# Worked Problems in Nanobody Design: Binding a Rotaria DUF4476 Domain

The target is a DUF4476 domain-containing protein from Rotaria, a genus of microscopic rotifers; the sequence shown may be one domain of it. The binder is a nanobody of 122 residues. No binding measurement enters this document: every structure, contact and outcome below is computed.

Target sequence: MNSMAFDSLVDSVNETGFSNDRVDIIKTTISAAGIVSPSQVAQLLDLIQFSDGKLEVAKWAFDYIHYYDRALYPSVVGKALPFSDAKAELNEHIRRY

Starting nanobody, the first template: QVQLVESGGGLVQPGGSLRLSCAASGFTFDIPFMGWYRQAPGKQRELVARFTSSGVTYYADSVKGRFTISGDNAKNTVYLQMNSLKPEDTAVYYCNALEKPDDIDGPFTKYWGQGTQVTVSS

A model of the two together, with the target as the first chain:
Amino acid sequence: MNSMAFDSLVDSVNETGFSNDRVDIIKTTISAAGIVSPSQVAQLLDLIQFSDGKLEVAKWAFDYIHYYDRALYPSVVGKALPFSDAKAELNEHIRRY
Amino acid sequence: QVQLVESGGGLVQPGGSLRLSCAASGFTFDIPFMGWYRQAPGKQRELVARFTSSGVTYYADSVKGRFTISGDNAKNTVYLQMNSLKPEDTAVYYCNALEKPDDIDGPFTKYWGQGTQVTVSS
């Protein structure tokens, strides 16, 4: 996602109070952009209040990562997941690809 | 009272270096994001670098490999080491921070510093 579009997304997420609404805005905007980087996903996870919302976005957004960037996804995005079981679930999700 | 205090701007020749600092004080809650934006005359403000409470770093493509953000979350301070400076880096650089709300379901508050001028000219 280009940096200006990403900054606008961050602003929209920050202005939204509820975690589910933040997840919805993130998904809608990434889907419309068609592509996102591992670093951009990791930053967005830090704006989600609950670990289940973080993991939901982490798993879902993998489809929008450019093929050549996918190897970086577990290490970059995993930093923003708070628990080892969430990291393990993300890794299992990625392994199926 | 929340304050973001920038320092380290100035005039430098192309190829030179500067180090910006931003000290944050007066925050009550967690600060998930701290970082640097810049705005050149006639251009939109753009994100340069970000440091998150999880230790994630981010850089704009235009500064990757030349700029390094670092921080100390315990001190609420971030630094921007700017190397190999180019005339295109000329801008006002703003420190930015996000603060989480008291209520878990609330908007995050943005804070901006006053900005520091960086000029790259021979």

Both chains are numbered sequentially, so nanobody numbers may differ from standard antibody schemes.

The site is mostly helical, with Gln49 and Phe50 in a loop. It mixes acidic residues (Asp7, Asp11, Asp46) with polar ones (Asn14, Gln43) and a greasy patch around Leu47. In the starting model, binder Arg50 and Lys110 form salt bridges with target Asp7 and Asp11. Binder Phe33 and Phe108 both pack against Leu47.

Each step applies its mutations to the template, the best design so far.

## Step 1: Phe33 to Gly, Thr52 to Asp, Asp105 to Ser

What happens when CDR1 loses an aromatic ring, CDR2 gains an acid and CDR3 loses one?

Prediction: the combination is computed to be unfavorable, and the template stays. Phe33 packs on target Gln43 and Leu47, Thr52 hydrogen-bonds to Asp46, and Asp105 packs on Phe18. The model of the variant gives no reliable placement for the new residues. A likely factor is charge, since Asp52 would bring a negative group towards the acidic Asp46.

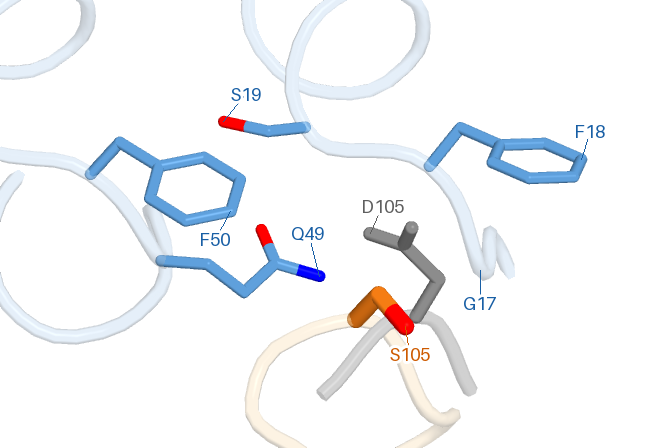
Asp105 to Ser laid onto the earlier design's pose, near target Gly17, Phe18, Ser19, Gln49 and Phe50; the old side chain is gray, the new one orange and the target's residues blue. In every panel, a dashed line is a polar contact in that particular model; the text counts only contacts that most of the models share.

## Step 2: Asp105 to Pro, Pro107 to Met

Can CDR3 take a proline at 105 and a flexible, greasy methionine at 107?

Prediction: binding is weaker, so neither mutation is kept. In the template, Asp105 packs on target Phe18 and Pro107 on Glu15. No dependable pose emerges for the replacements. Changing both residues may disturb the loop's shape, though the contacts cannot show which one matters more.

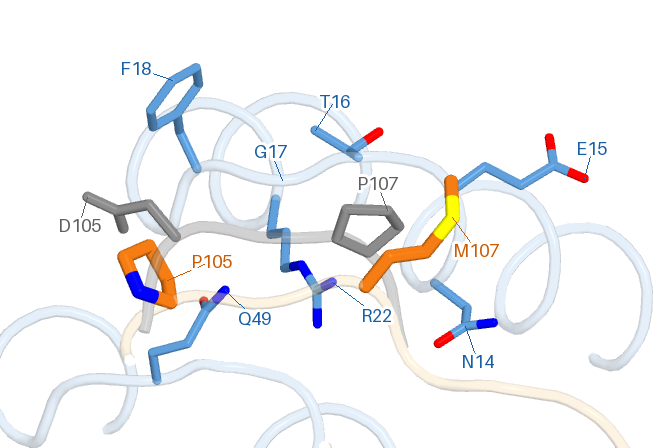
Pro107 to Met and Asp105 to Pro, with target Asn14, Glu15, Phe18 and Gln49 among the residues drawn.

## Step 3: Tyr58 to Thr, Leu98 to Lys, Lys110 to Asn

Here CDR2 trades an aromatic ring for a small side chain, while CDR3 gains one lysine and loses another. Does the balance hold?

Prediction: the predicted effect is negative, and the template is unchanged. Tyr58 packs on target Gln43, Leu98 packs on Asn14, and Lys110 forms a salt bridge with Asp11. Asparagine carries no charge, so losing that salt bridge probably contributes. The variant's own contacts cannot be read with confidence.

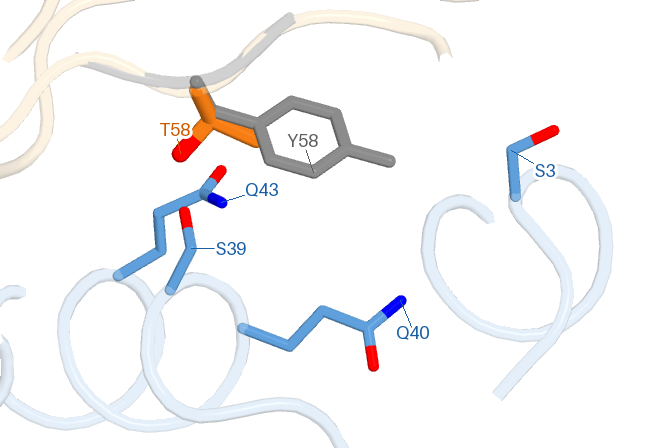
Tyr58 to Thr laid onto the earlier design's pose, near target Ser3, Ser39, Gln40 and Gln43.

## Step 4: Phe33 to Tyr, Leu98 to Tyr, Pro107 to Ile

Would two tyrosines, one in CDR1 and one in CDR3, do better alongside an isoleucine at 107?

Prediction: this set is predicted to be harmful, and the template carries on as before. It replaces Phe33 (on target Gln43 and Leu47), Leu98 (on Asn14) and Pro107 (on Glu15). All three newcomers can make greasy contacts, so loss of hydrophobic character is not an obvious cause. With no trustworthy pose, the result stays unexplained.

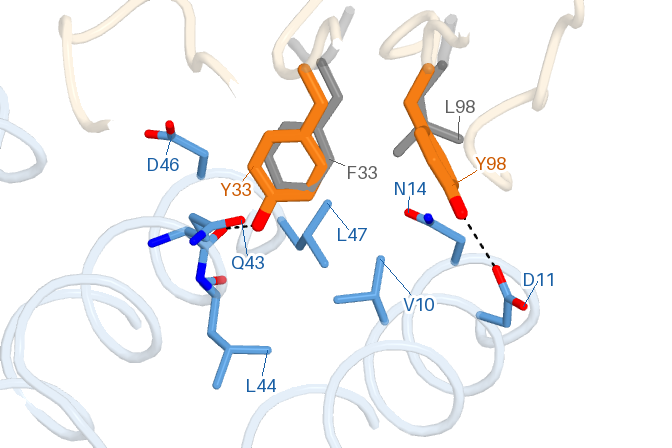
Phe33 to Tyr and Leu98 to Tyr, with target Val10, Asn14, Gln43, Asp46 and Leu47 among the residues drawn.

## Step 5: Phe33 to Tyr, Thr52 to Leu, Val56 to Ser

What if CDR1 gains a hydroxyl while CDR2 becomes greasier at 52 and more polar at 56?

Prediction: weaker binding again, and none of the three is carried forward. Thr52 gives up a hydrogen bond to target Asp46, and Val56 gives up packing on Ala42 and Lys79. Serine is smaller and more polar than valine, which may weaken that packing. The modelled pose is too uncertain to say what Tyr33 or Leu52 does.

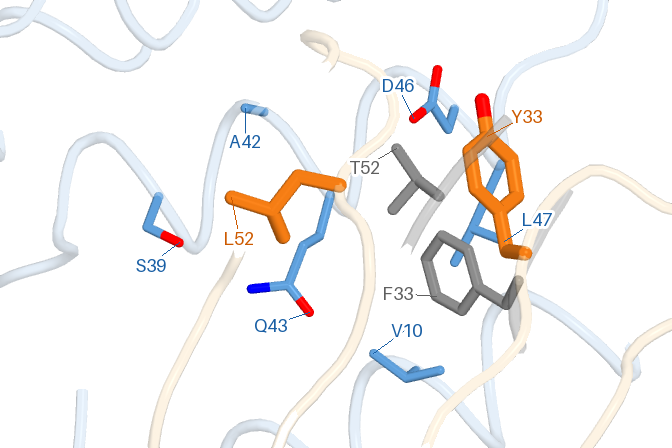
Phe33 to Tyr and Thr52 to Leu laid onto the earlier design's pose, near target Val10, Ala42, Gln43, Asp46 and Leu47.

## Step 6: Arg50 to Glu, Ile104 to Val, Asp105 to Glu

Can CDR2 swap a positive charge for a negative one while CDR3 takes two conservative changes?

Prediction: the trio is computed to be unfavorable, leaving the template as it was. Arg50 forms a salt bridge with target Asp7 and hydrogen-bonds to Gln43. Glutamate would set like charge against Asp7, the likeliest source of trouble. Ile104, which packs on Gln49 and Phe50, and Asp105 change too, and no variant here separates their effects.

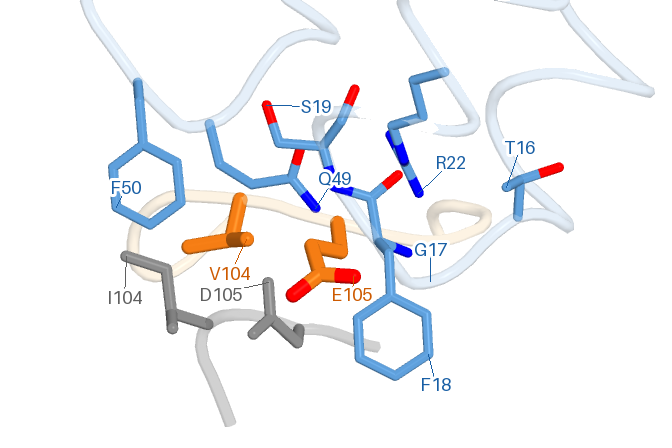
Asp105 to Glu and Ile104 to Val laid onto the earlier design's pose, with target Phe18, Gln49 and Phe50 among the residues drawn.

## Step 7: Phe33 to Trp, Thr52 to Leu

Position 33 now receives the largest aromatic side chain, and leucine returns at 52. How does the pair fare?

Prediction: much stronger binding, and both mutations enter the template. Phe33 touches target Gln43 and Leu47; Trp33 packs on Val10, Gln43, Asp46 and Leu47 and hydrogen-bonds to Asp46. Leu52 drops threonine's hydrogen bond to Asp46 but packs on Ala42 and Gln43. The model also loses Tyr37's contacts with Asp7 and Arg50's salt bridge to it. Trp33's larger surface plausibly helps to outweigh those losses, though the two mutations arrive together. Leu52 also appears in Step 5, so it is not sufficient in every combination.

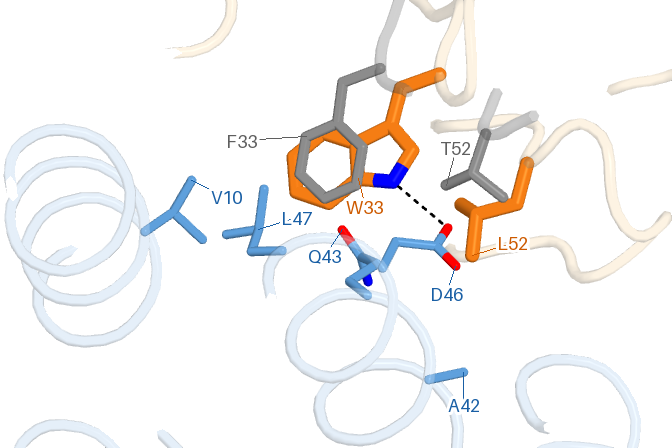
Phe33 to Trp and Thr52 to Leu, with target Val10, Ala42, Gln43, Asp46 and Leu47.

## Step 8: Pro107 to Lys, Phe108 to Gln, Lys110 to Asn

Within CDR3, a lysine appears at 107 and another disappears at 110, while 108 turns from aromatic to polar. Is this a fair exchange?

Prediction: the mutations are predicted to be very harmful, and the template keeps its CDR3. There, Pro107 packs on target Asn14, Phe108 packs on Leu47, and Lys110 pairs with Asp11. Glutamine is a poorer match than phenylalanine for greasy Leu47, and asparagine cannot replace lysine's charge. Either loss could contribute. Phe108 also hydrogen-bonds to Asn14, but through its backbone, so that bond does not depend directly on the side chain.

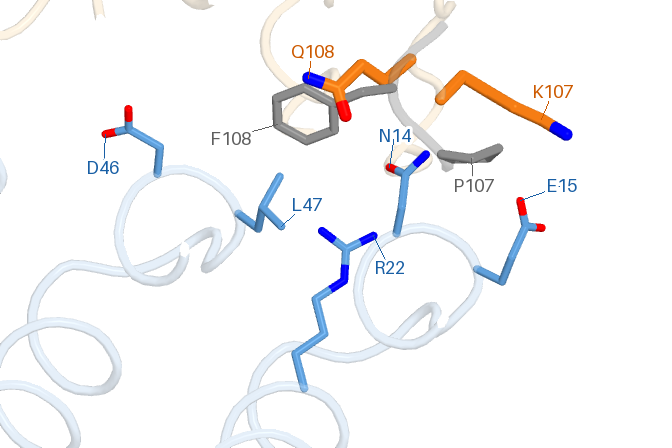
Phe108 to Gln and Pro107 to Lys laid onto the earlier design's pose, near target Asn14, Glu15, Arg22, Asp46 and Leu47.

## Step 9: Ser53 to Gly, Leu98 to Trp

Can a second tryptophan, this time in CDR3, work beside a glycine in CDR2?

Prediction: the predicted effect is strongly negative, so both changes are dropped. The template has little to lose directly here: Ser53 makes no steady contact with the target, and Leu98 only grazes Leu47. The old contacts therefore do not explain the size of the drop. No firm pose shows where Trp98 would go.

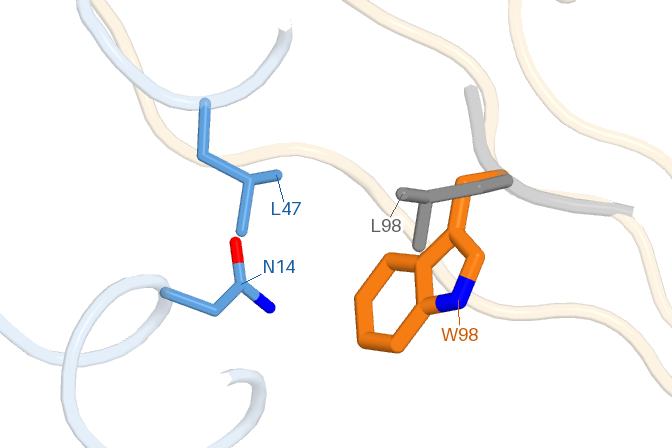
Leu98 to Trp laid onto the earlier design's pose, near target Asn14 and Leu47.

## Step 10: Pro101 to Ser, Ile104 to Pro

What happens when CDR3 loses one proline and gains another three positions later?

Prediction: this pair is computed to be unfavorable, and the template remains. This time the pose is clear. Pro104 keeps the backbone hydrogen bond to target Gln49 but loses isoleucine's packing on Gln49 and Phe50. Residue 101 has no steady contact before or after. Elsewhere, Val56 loses Ala42 while Pro32 gains packing on Asp46. The reduced greasy contact at 104 is a reasonable partial explanation.

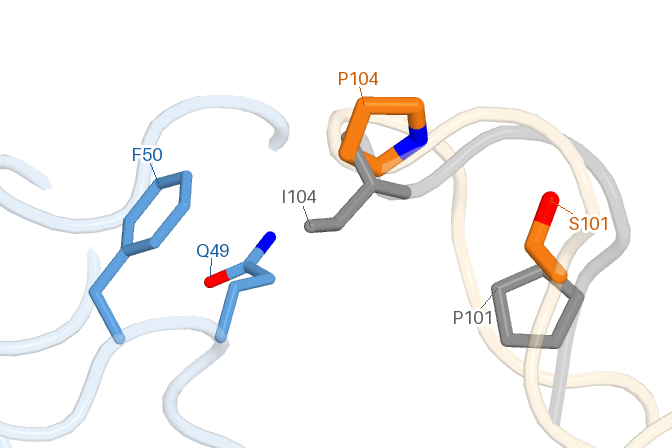
Ile104 to Pro and Pro101 to Ser, with target Gln49 and Phe50.

## Step 11: Ser53 to Gly, Leu98 to Trp, Ile104 to Pro

The two mutations of Step 9 return, now joined by Pro104. Does the company change the answer?

Prediction: binding is plainly stronger, and all three mutations join the template. Trp98 now packs on target Val10 and Asn14, where Leu98 only grazes Leu47. Tyr37 regains its hydrogen bond to Asp7, and Tyr58 gains packing on Phe6. The costs include Ile104's packing on Phe50 and Asp105's on Gly17 and Phe18. Pro104 is the only difference from Step 9, so it is what turns that pair favorable in the predictions. Step 10 shows that its effect depends on context. Trp98's broad aromatic surface probably adds to the gain.

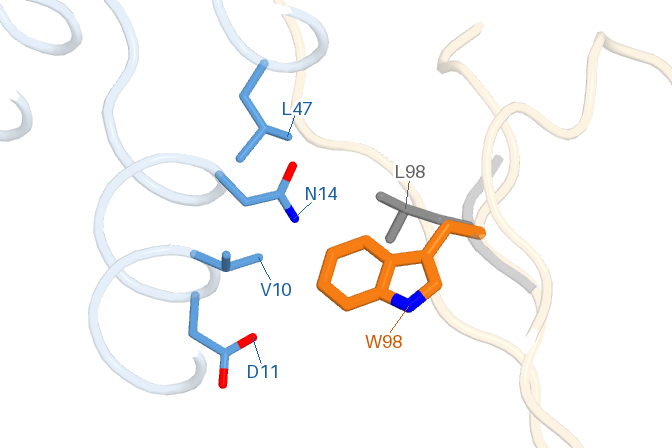
Leu98 to Trp, with target Val10, Asp11, Asn14 and Leu47.

## Step 12: Tyr58 to Phe, Lys110 to Leu

Tyr58 loses only its hydroxyl, while Lys110 gives way to an uncharged, greasy side chain. How much does that cost?

Prediction: much weaker binding, so Tyr58 and Lys110 stay in the template. Tyr58 hydrogen-bonds to target Ser3 and Gln40; Phe58 keeps the packing on Ser39, Gln40 and Gln43 but loses those bonds and the contact with Phe6. Leu110 loses the salt bridge to Asp11 and finds no steady partner. Tyr37's hydrogen bond to Asp7 goes as well. Lost polar and charged contacts fit the result, but their shares cannot be separated.

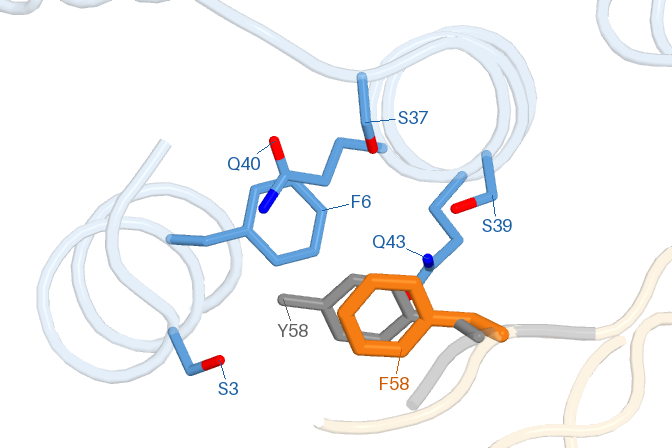
Tyr58 to Phe, with target Ser3, Phe6, Ser39, Gln40 and Gln43 among the residues drawn.

## Step 13: Thr57 to Ser, Asp105 to Ile

Does a slight trim in CDR2 combine well with a greasy residue at CDR3 position 105?

Prediction: the pair is predicted to be very harmful, and the template does not change. Thr57 makes only marginal contact with target Ser39. Asp105 hydrogen-bonds to Gln49 through its backbone, a bond that isoleucine could in principle also make. The listed contacts thus leave the large loss unexplained, and the variant has no dependable pose.

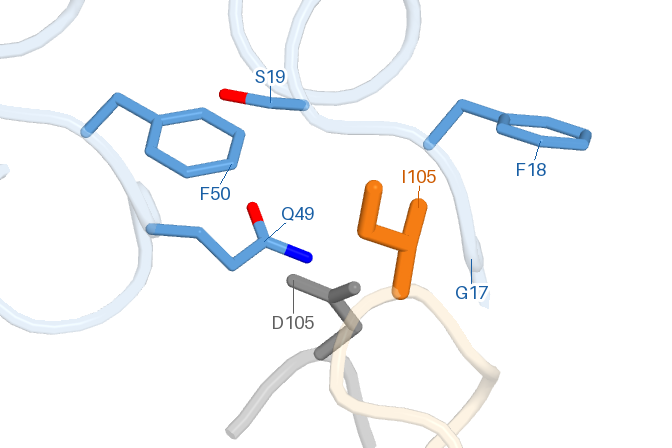
Asp105 to Ile, with target Gly17, Phe18, Ser19, Gln49 and Phe50.

## Step 14: Thr28 to Ile, Val56 to Ser, Trp98 to Tyr

Is tyrosine an adequate stand-in for Trp98 when 28 and 56 change too?

Prediction: the effect is strongly negative, and the template retains all three original residues. Val56 packs on target Ser39, Val76 and Lys79, and Trp98 on Val10 and Asn14; Thr28 has no steady contact. Both contacting positions receive smaller side chains, so reduced packing is a plausible cause. The uncertain pose prevents a firmer account.

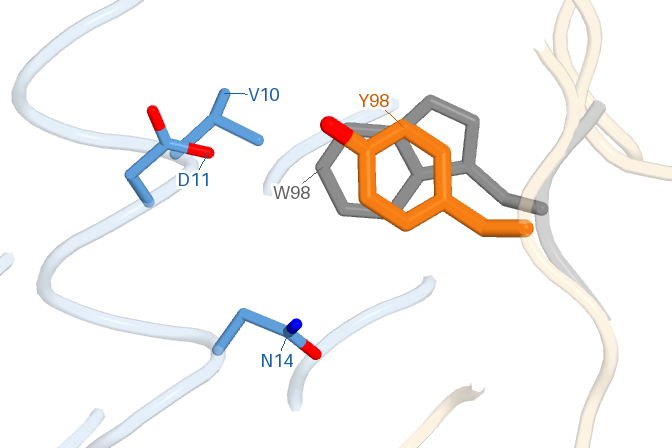
Trp98 to Tyr laid onto the earlier design's pose, near target Val10, Asp11 and Asn14.

## Step 15: Pro104 to Leu, Pro107 to Thr

Can CDR3 give up two prolines at once?

Prediction: this is computed to be highly unfavorable, and both prolines remain in the template. Pro104 merely brushes target Gln49, while Pro107 packs on Asn14. Such modest contacts seem too small to account for the whole loss. Proline restricts the backbone, so a change in loop shape is possible, but the model offers no settled pose to confirm it.

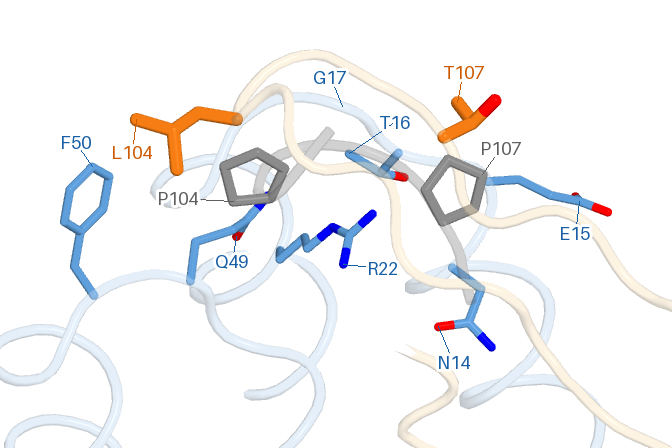
Pro107 to Thr and Pro104 to Leu, with target Asn14, Glu15, Gln49 and Phe50 among the residues drawn.

## Step 16: Tyr58 to Glu, Asp105 to Glu, Lys110 to His

What if Tyr58 becomes acidic, Asp105 grows longer and Lys110 becomes histidine?

Prediction: much weaker binding; the template is kept intact. Glu58 lacks the aromatic ring that packs on target Phe6, Ser39, Gln40 and Gln43. Histidine is usually less positively charged than lysine, making it a weaker partner for Asp11. Both changes probably hurt, but the three mutations are not tested apart.

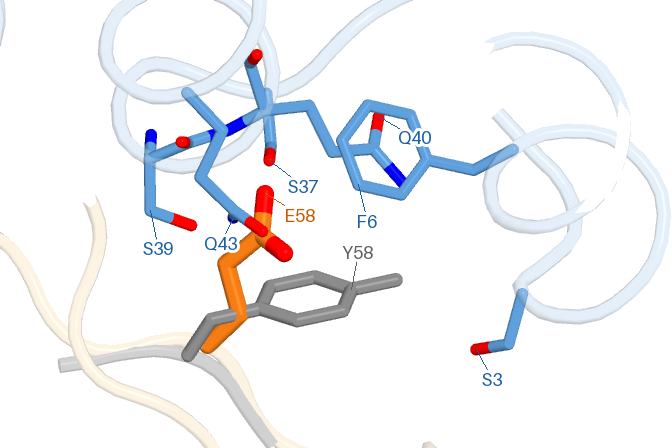
Tyr58 to Glu laid onto the earlier design's pose, with target Ser3, Phe6, Ser39, Gln40 and Gln43 among the residues drawn.

## Step 17: Leu52 to Gln, Ser54 to Leu, Asp105 to Tyr

Can polar and greasy side chains trade places in CDR2 while CDR3 takes on a tyrosine?

Prediction: the set is predicted to be very harmful, and nothing passes to the template. Leu52 packs on target Ala42 and Gln43, and Ser54 packs on Lys79. Glutamine's polarity suits Ala42 less well, which may be part of the cause. Asp105's bond to Gln49 comes from its backbone, so it does not reveal why Tyr105 might fail.

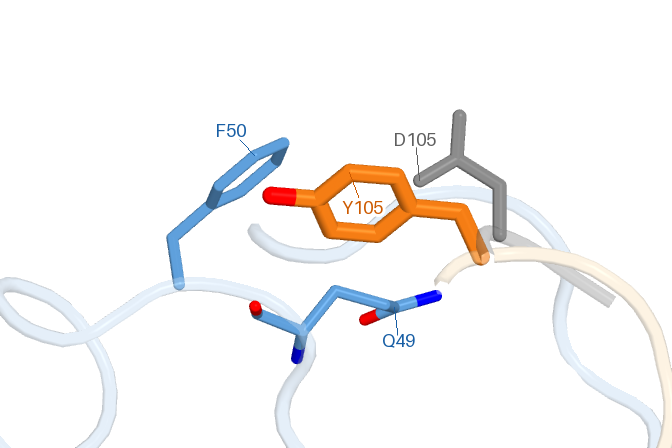
Asp105 to Tyr laid onto the earlier design's pose, near target Gln49 and Phe50.

## Step 18: Tyr58 to Thr, Pro107 to Arg

Threonine returns at 58, now paired with a long, positively charged residue at 107. What follows?

Prediction: the predicted effect is strongly negative, and the template stands. Threonine has a hydroxyl but no ring, so it cannot reproduce Tyr58's aromatic packing on target Phe6, Ser39, Gln40 and Gln43. Pro107's packing on Asn14 is also at stake. Loss of the ring is a likely contributor, though Arg107 may matter too.

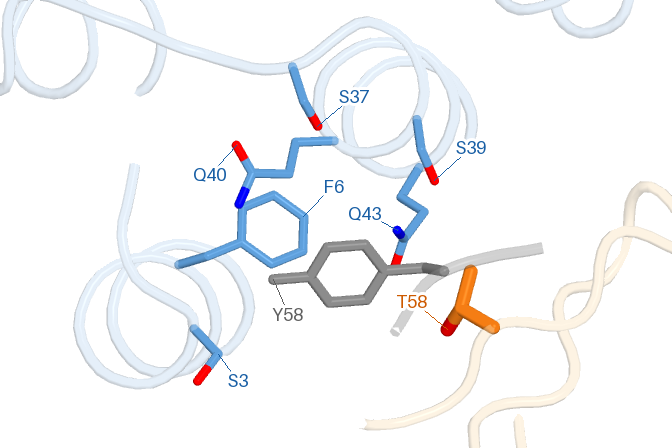
Tyr58 to Thr, with target Ser3, Phe6, Ser39, Gln40 and Gln43 among the residues drawn.

## The Best Design and What This Target Wants

The best design is the template from Step 11. It differs from the start by Phe33 to Trp, Thr52 to Leu, Ser53 to Gly, Leu98 to Trp and Ile104 to Pro, and its predicted binding is far stronger.

Best design: QVQLVESGGGLVQPGGSLRLSCAASGFTFDIPWMGWYRQAPGKQRELVARFLGSGVTYYADSVKGRFTISGDNAKNTVYLQMNSLKPEDTAVYYCNAWEKPDDPDGPFTKYWGQGTQVTVSS

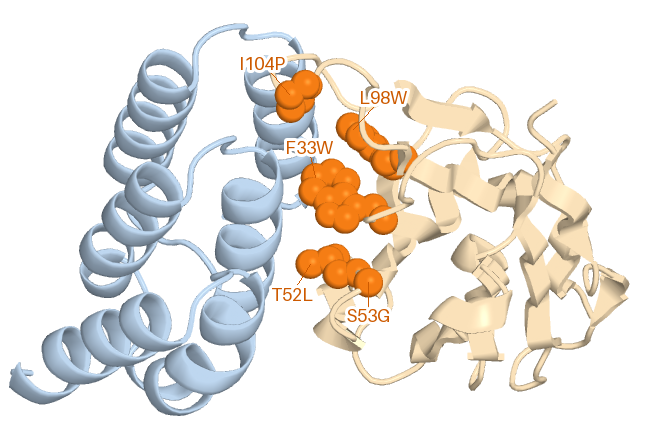
The whole final complex, with the target in pale blue, the binder in pale orange and the side chains that differ from the start as orange spheres.

The predictions favor broad aromatic side chains at two positions. Trp33 covers target Val10, Gln43, Asp46 and Leu47, while Trp98 reaches Val10 and Asn14. Glycine and tyrosine at 33, and lysine and tyrosine at 98, appear only in losing combinations. Trp98 itself succeeds only alongside Pro104, so it should be judged with its loop.

In CDR2, leucine at 52 suits Ala42 and Gln43 when paired with Trp33, while aspartate and glutamine occur in sets that lose. Valine at 56 is worth keeping for its packing on Ser39, Val76 and Lys79. Tyrosine at 58 offers both a ring and a hydroxyl; phenylalanine, threonine and glutamate all appear in weaker combinations.

Charge matters too. A positive residue at 110 suits Asp11, and asparagine, leucine and histidine there all accompany losses. Near Asp7 and Asp46, added negative charge looks risky, although neither such mutation is tested alone.

In CDR3, the predictions favor keeping Asp105, Pro107 and Phe108. Every set that replaces one of them scores as weaker, but always with other changes present, and the contacts of Asp105 explain little of its apparent importance. Pro104 helps beside Gly53 and Trp98, yet not beside Ser101. The safest lesson is to keep the aromatic, greasy and positive contacts together, and to test CDR3 changes in combination as well as alone.